Q: The target is a response regulatory domain-containing protein from Flavobacteriaceae.

Target sequence: MNNLERLNTILLVDDDEASNFLHSIFINKLDLDVNINSALNGQEAIEFILGKGQEELELPCMVMLDLRMPIMDGWQFMKAYEELVPKKLKDQITIVLVTISDNKEDKERAIANEYIADFSQKPLSDATFKALIHKHYNLATT

Starting minibinder: MRAIRLRRWRRMPRKERIRYLLRFLSGFSAESLYRLIPYLIEYVAARIASGEPFDEEERREFAELLALAIEVYERKLPGGGGRRRRRRAA

Predicted complex (target, then binder):
């Protein structure tokens, strides 16, 4: 068996419900056996990761983290993530930052953060998701 | 507020899919639905223009989704929520 790690969960973190749903459509087009969860802010996302929600997090997980959100923005999420999430869990989570703007400071900050695996600029597409998943995981067919 | 599982609605039997989508979309704000509807239209148009396979079943599924999104959006408008039969004709 050619056992490259298979992605089990994508967590879409964005305060825009329409963006989360549209992105789920793009992911579903890839026809992968992956769970798709959404959170409307960093607080909901951190709680999901820590297992404080009704749904169990299946690992490995890729987090699509929007930088600009109310309540807890993407950078505040990263601070909470770094402080609260156990290393064993972090080892199975891939964080991808997503932003509308080509802000040089945000890009440099993302590159410097050891827990941020990648970044992508909106608008996303099914091709973008396919490329990100392929880069970090094996495209699973189950 | 809790993170929400986005179910793989396209794999559901049609009756279950419509019920799921109606309940799920009803949770969206009117503003979110207003943005979603043109996103869906543009996505479908781009699929048609691309020349990539876009079979009849998939087209029907997106037509259903769009119709439901429009119906839910109309019910959230001020003065909306009338008993319009086209709301459930799909």
């Amino acid at each position: 068996m050619n056992n490259l790690e298979r992605l089990n969960t994508i967590l879409l973190v964005d305060d825009d419900e329409a963006s989360n749903f549209l992105h789920s459509i793009f992911i579903n087009k890839l026809d992968l056996d992956v769970n798709i969860n959404s959170a409307l802010n960093g607080q909901e996302a951190i709680e999901f990761i820590l297992g404080k929600g009704q749904e169990e997090l299946e690992l490995p997980c890729m987090v699509m983290l929007d930088l600009r959100m109310p309540i807890m923005d993407g950078w505040q999420f990263m601070k909470a993530y770094e402080e609260l999430v156990p290393k064993k869990l972090k080892d199975q989570i891939t964080i991808v930052l997503v932003t509308i703007s080509d802000n040089k400071e945000d890009k440099e900050r993302a590159i410097a953060n050891e827990y941020i695996a990648d970044f992508s600029q909106k608008p996303l597409s099914d091709a973008t998701f396919k490329a990100l998943i392929h880069k970090h995981y094996n495209l699973a067919t189950t | 507020m809790r993170a929400i599982r986005l179910r793989r609605w396209r794999r559901m039997p049609r009756k279950e899919r419509i019920r799921y989508l109606l309940r799920f979309l009803s949770g969206f704000s009117a503003e979110s639905l207003y943005r979603l509807i043109p996103y869906l239209i543009e996505y479908v148009a781009a699929r048609i223009a691309s020349g990539e396979p876009f079979d009849e079943e998939e087209r029907r599924e997106f037509a259903e989704l769009l119709a439901l999104a429009i119906e839910v959006y109309e019910r959230k408008l001020p003065g909306g929520g009338g008993r319009r039969r086209r709301r459930r004709a799909a």

A: All structures and binding effects here are model predictions, not experimental findings.

Q: Does M1L+F28I compromise recognition of the target?

A: Yes, predicted recognition is compromised, so the starting design remains the parent. Binder L1 gains packing against target A39 and F48, but I28 trades the phenylalanine's contact with target F21 for one with A18. Losing that aromatic pairing may be the cost, though binder R11 also loses its salt bridge to target D31.

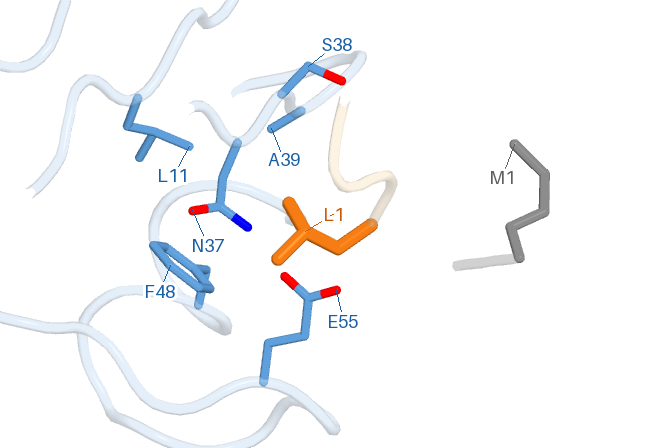
M1L near target A39 and F48, with the old side chain gray, the new one orange and target residues blue. These views use one predicted model apiece and draw its polar contacts as dashes; only those that persist from model to model count as bonds in the text.

Q: Would F28E+Y43N bind better or worse than the parent?

A: Far worse, with no reliable binding pose predicted. In the parent, binder F28 rests against target E17 and F21, and binder Y43 against target F26. Both rings are removed, and the new glutamate could repel target E17.

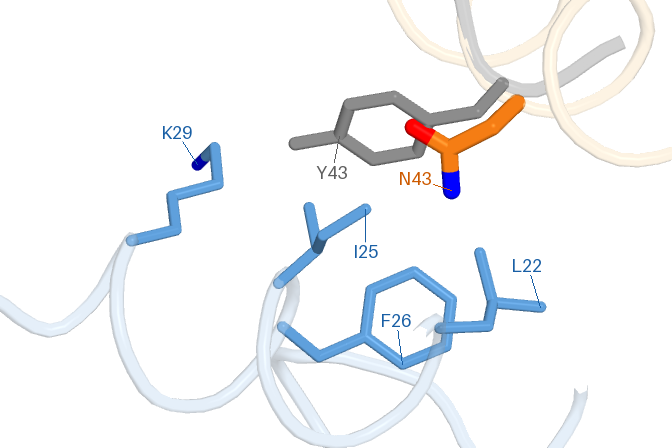
Y43N overlaid on the parent's pose, near target F26 and K29.

Q: Does M1I+S32N still hold onto the target as well as before?

A: Yes, about as well in the model, though neither mutation is kept. Binder position 1 goes from grazing the target to having no lasting contact. In helix 2, binder N32 touches target E17 as serine does and adds a hydrogen bond, without evident benefit.

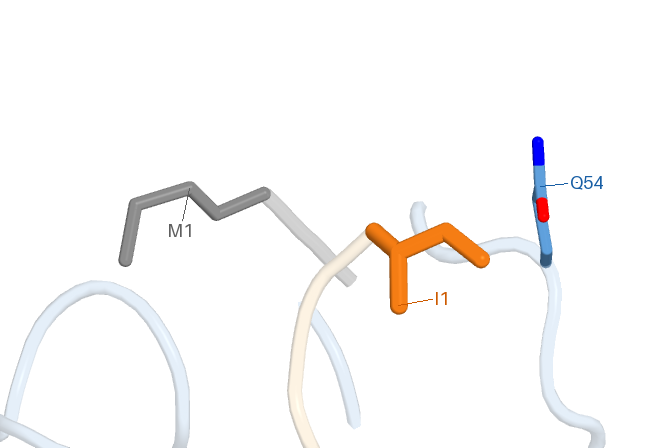
M1I near target Q54.

Q: I'm worried F28H+L36F might wreck binding. Should I be?

A: Yes, binding is predicted to worsen sharply, leaving no dependable pose. Binder F28 and L36 both lean on target F21 in the parent. A more polar ring at 28 or extra bulk at 36 could spoil that hydrophobic fit.

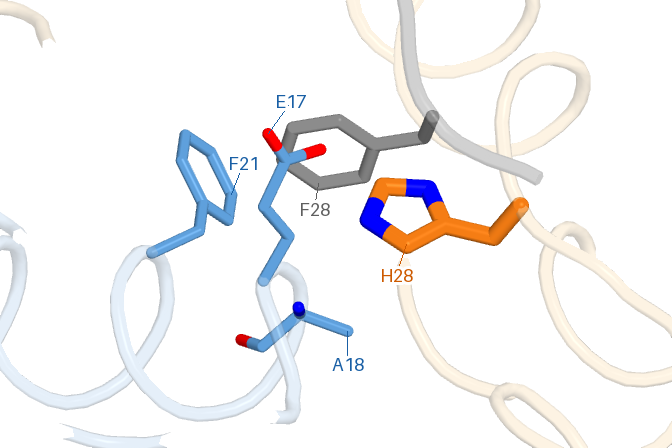
F28H with target E17, A18 and F21.

Q: Does R2L+R35E compromise recognition?

A: Yes, severely: the model cannot place the binder with confidence. Binder R2 only brushes the target in the parent, whereas R35, in helix 2, forms a salt bridge with target D16. Turning that attraction into repulsion is the likelier cause.

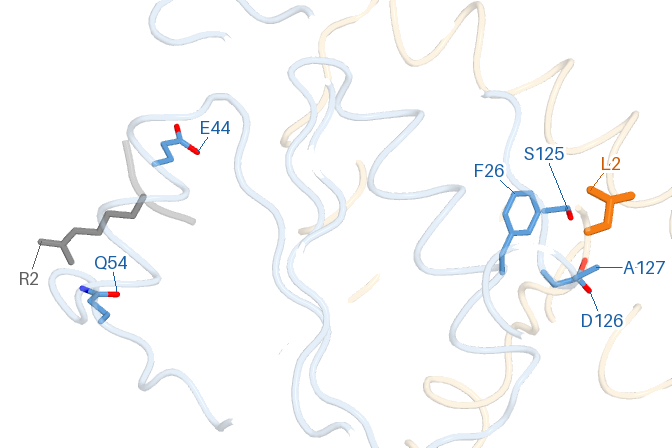
R2L overlaid on the parent's pose, with target residues including E44 and Q54.

Q: Would R2N+R5D bind better or worse than the parent?

A: Neither; predicted binding is about the same, and the parent stays. Binder position 2 remains peripheral, while D5 gives up arginine's hydrogen bond to target N35 and contact with E55. The pose shifts, bringing binder A3 against target I36 and binder L40 against target L22, which may compensate.

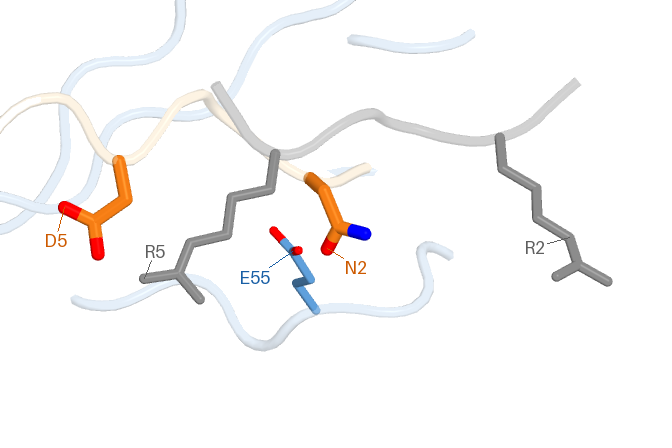
R2N and R5D with target E55.

Q: Does M1S+I4Y hold on as well as before?

A: Yes, and it is predicted to hold even better, so it becomes the parent. Binder I4 bonds to target S38 through its backbone. In the shifted pose, binder R2 takes that role, while Y4 pairs with the backbone of target I36 and nestles against N20, F21 and S24. Binder S1 has no stable contact, so the tyrosine probably contributes more, though it is not tested alone.

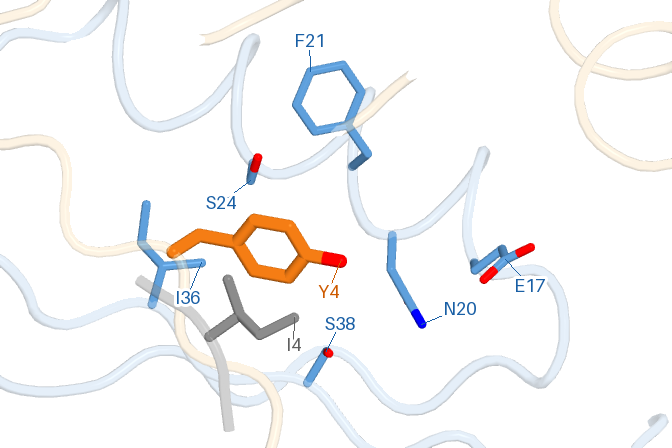
I4Y among target N20, F21, S24, I36 and S38.

Q: Should I worry that L25A+Y39A might wreck binding?

A: Yes, predicted binding falls steeply, with no credible pose. Binder L25 only skims target F21 in this parent, but binder Y39 lies against target L22, H23 and P123, hydrogen bonding to H23 and the L124 backbone. Alanine has neither the reach nor the hydroxyl, which plausibly explains the loss.

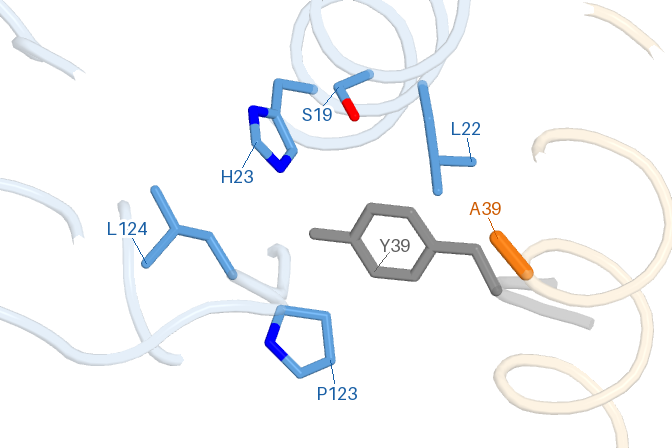
Y39A with target L22, H23, P123 and L124.

Q: Does L6Y+L65Y compromise recognition?

A: No, predicted recognition improves, and both mutations join the parent. Each leucine makes only glancing contact. Now binder Y6 lies against target F21 and S24 and pairs with the I36 backbone, while binder Y65, in helix 3, meets target I25. As the pose shifts, binder Y4 leaves target F21 to pair with S38. Either new ring, or both, may fill the interface better.

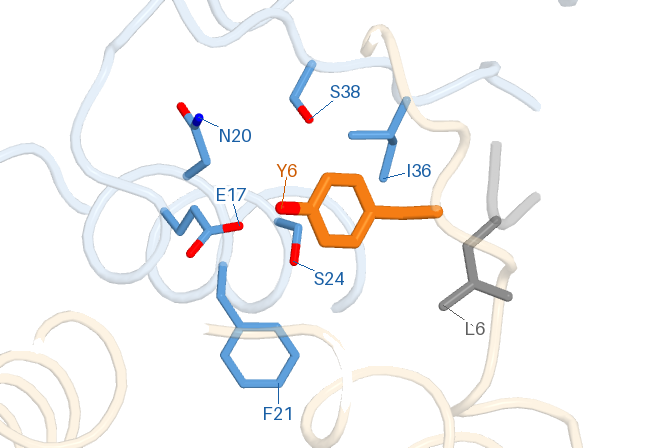
L6Y among target F21, S24 and I36.

Q: Would R5Y+W9L bind better or worse than this parent?

A: Far worse, by prediction. Binder Y5 loses arginine's salt bridge to target E55 and hydrogen bond to N35. Binder L9 keeps none of tryptophan's packing across target F21, S24, I25 and N28. Since an earlier parent tolerates R5D, losing the large ring may matter more.

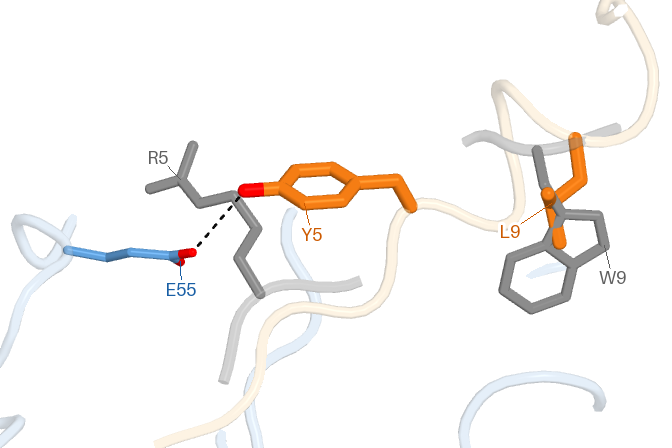
R5Y and W9L with target E55.

Q: Does L22F+R83E still hold on as well?

A: Yes, about as well in the model, and the parent is unchanged. Binder positions 22, in helix 1, and 83, in helix 4, make no persistent contact before or after, which probably explains the tolerance.

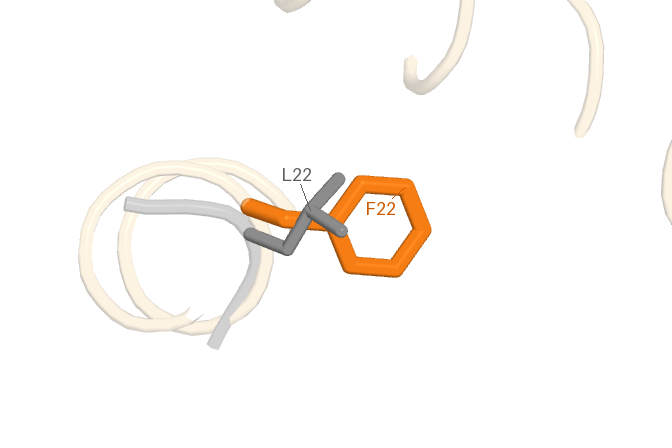
L22F on the binder, with no target residue close enough to draw.

Q: I'm worried A3V+R8E might wreck binding. Should I be?

A: Yes, binding is predicted to worsen. The pose shifts, and binder position 3 moves from target F48 to I36 and N37. Binder E8 loses arginine's salt bridge to target D33, and an acid likely suits that acidic loop poorly.

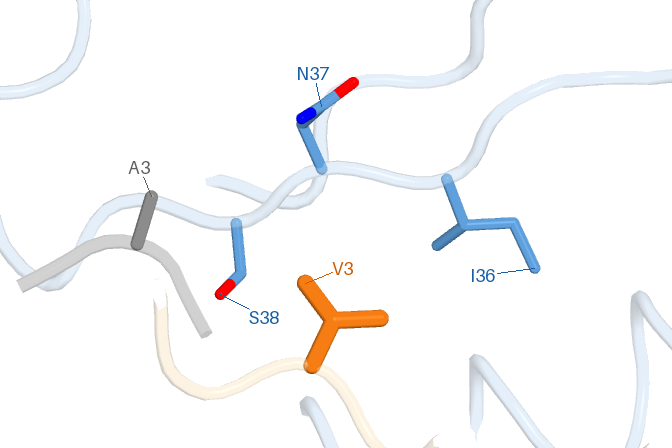
A3V beside target I36, N37 and S38.

Q: Does R11Y+L25T compromise recognition?

A: Yes, badly, and no trustworthy pose is predicted. In the parent, binder R11 pairs with the charge of target D31, and binder L25 now sits against target F21. Tyrosine removes the positive charge, and threonine is shorter and more polar than leucine, so either could be responsible.

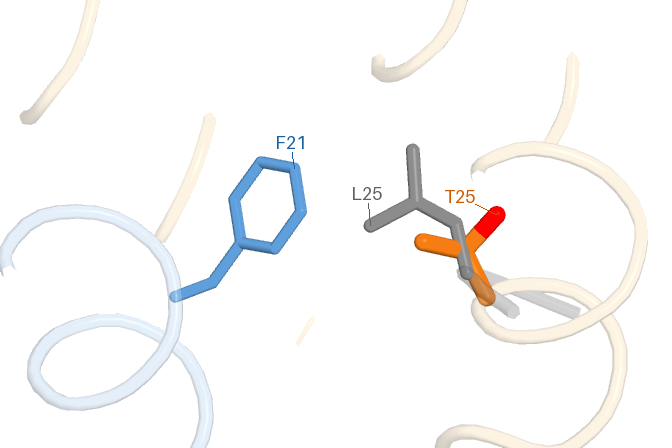
L25T overlaid on the parent's pose, beside target F21.

Q: Would L36F+E58A bind better or worse than the parent?

A: Much worse, according to the model. Binder position 36 keeps target A18 but exchanges F21 for L22 as the pose shifts. In helix 3, binder A58 loses glutamate's salt bridge to target K29. Both trials containing L36F fare badly, suggesting that the ring fits poorly, but neither isolates it.

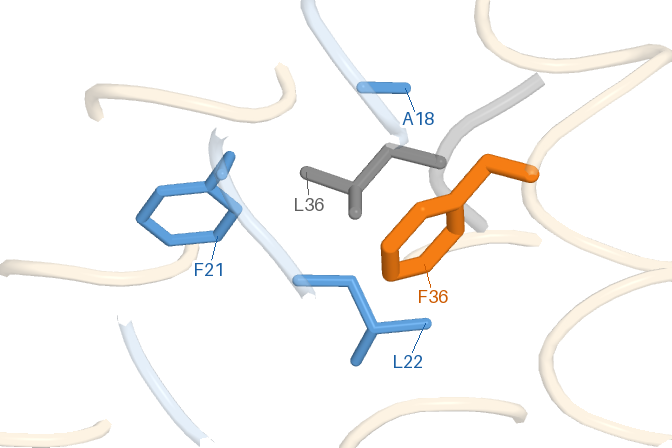
L36F with target A18, F21 and L22.

Q: Does Y4F+F62M still hold on as well as before?

A: No, it is expected to hold far less well. Binder F4 moves onto target F21, abandoning the backbone hydrogen bonds to N37 and S38. Binder M62 only grazes target I25, where phenylalanine packs. Either displacement of the loop or thinner packing from helix 3 could account for it.

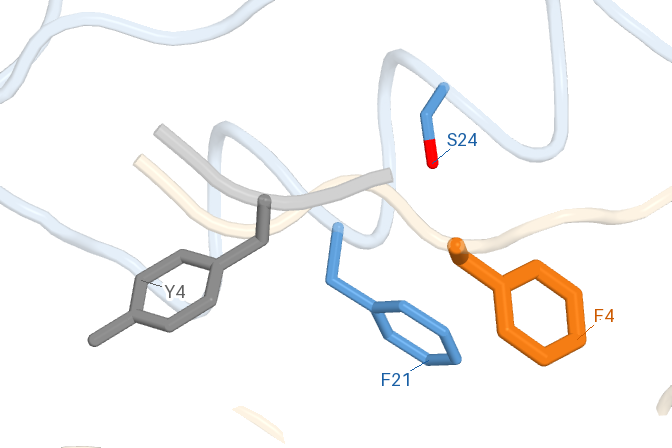
Y4F near target F21 and S24.

Q: Should I worry about Y4S+R5Q?

A: Yes, predicted binding drops a long way. Neither new residue stays in touch with the target, so their links to target N35, N37, S38 and E55 disappear. Binder Y6 also loses its backbone pairing with target I36, suggesting that the loop peels away from the target's strand.

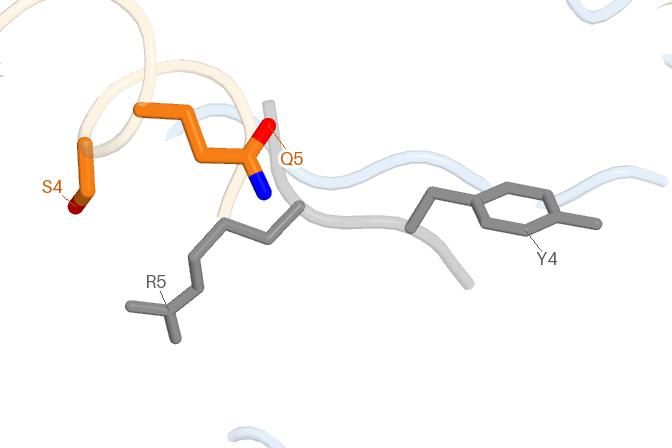
Y4S and R5Q, with no target residue close enough to draw.

Q: Does L25F+F28Y compromise recognition?

A: Yes, greatly, in the prediction. Yet both binder residues still touch target F21, and Y28 adds a hydrogen bond to the backbone of target E17, while binder S29 loses its bond to that residue. These contacts do not explain so large a drop.

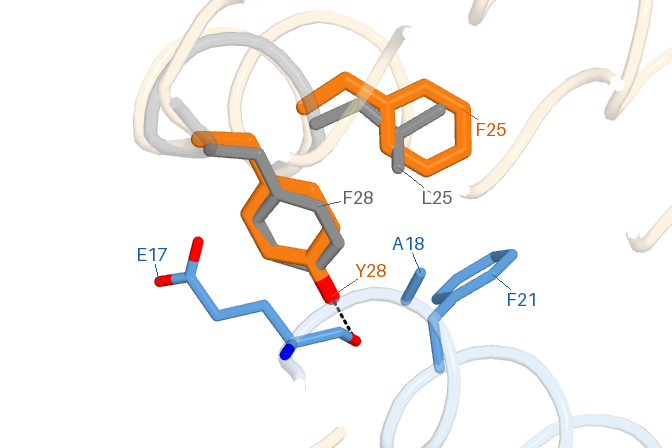
L25F and F28Y with target E17, A18 and F21.

Q: Would W9F+Y65M bind better or worse than the parent?

A: Neither; it is predicted to bind about the same and is not kept. Binder F9 retains only target N28 from tryptophan's broad footprint, while binder position 65 moves from target I25 to F21 and L22. Binder Y20 also reaches target F21, so new packing may offset what is lost.

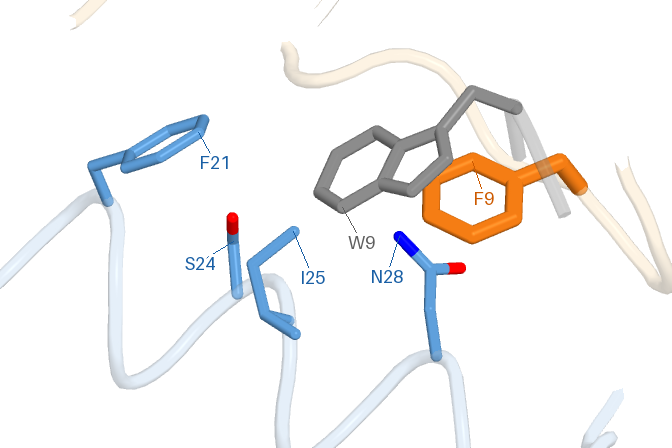
W9F with target F21, S24, I25 and N28.

Q: Which design comes out best overall?

A: The one carrying M1S+I4Y+L6Y+L65Y. It is predicted to bind far better than the start, with a confidently modelled interface.

Final sequence: SRAYRYRRWRRMPRKERIRYLLRFLSGFSAESLYRLIPYLIEYVAARIASGEPFDEEERREFAEYLALAIEVYERKLPGGGGRRRRRRAA

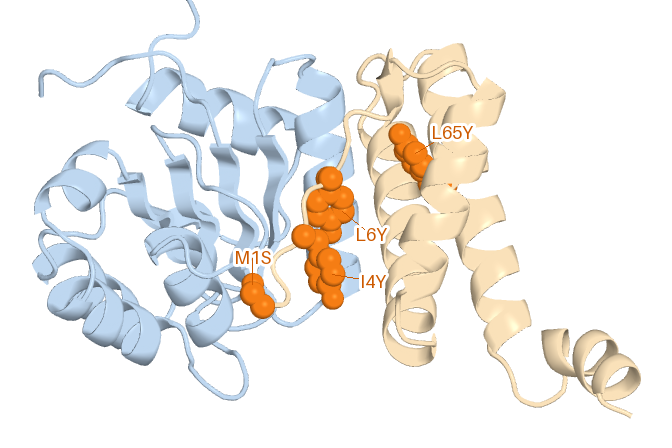
The final complex, with the target pale blue, the binder pale orange and side chains that differ from the start as orange spheres.

Q: What does this target want from a binder?

A: The predictions favor hydrophobic cover for the target helix bearing F21, I25 and F26. Binder Y6, W9, L21, F24, L25, F28 and L36 surround target F21, binder F62 and Y65 cover target I25, and binder Y43 meets target F26. Binder Y39 adds packing and a hydrogen bond to target D16.

They also favor an N-terminal loop that pairs its backbone with target I36 and S38, here through tyrosines at binder positions 6 and 4. Complementary charges complete the interface: binder R5, R8, R11 and R35 face target E55, D33, D31 and D16, respectively, and binder E58 faces target K29.

Q: And what should a design avoid?

A: Because the mutations come in pairs, blame on any one is an inference. Still, every variant that replaces binder L25, F28 or L36 has weaker predicted binding, even with another hydrophobic residue, so shape seems to matter alongside greasiness. The predictions also disfavor variants with acids at binder positions 8 or 35, or without the rings at 39, 43 or 62. They leave more freedom at positions 1, 22 and 83, and favor keeping the close fit around target F21 together with the pairing along the target's strand.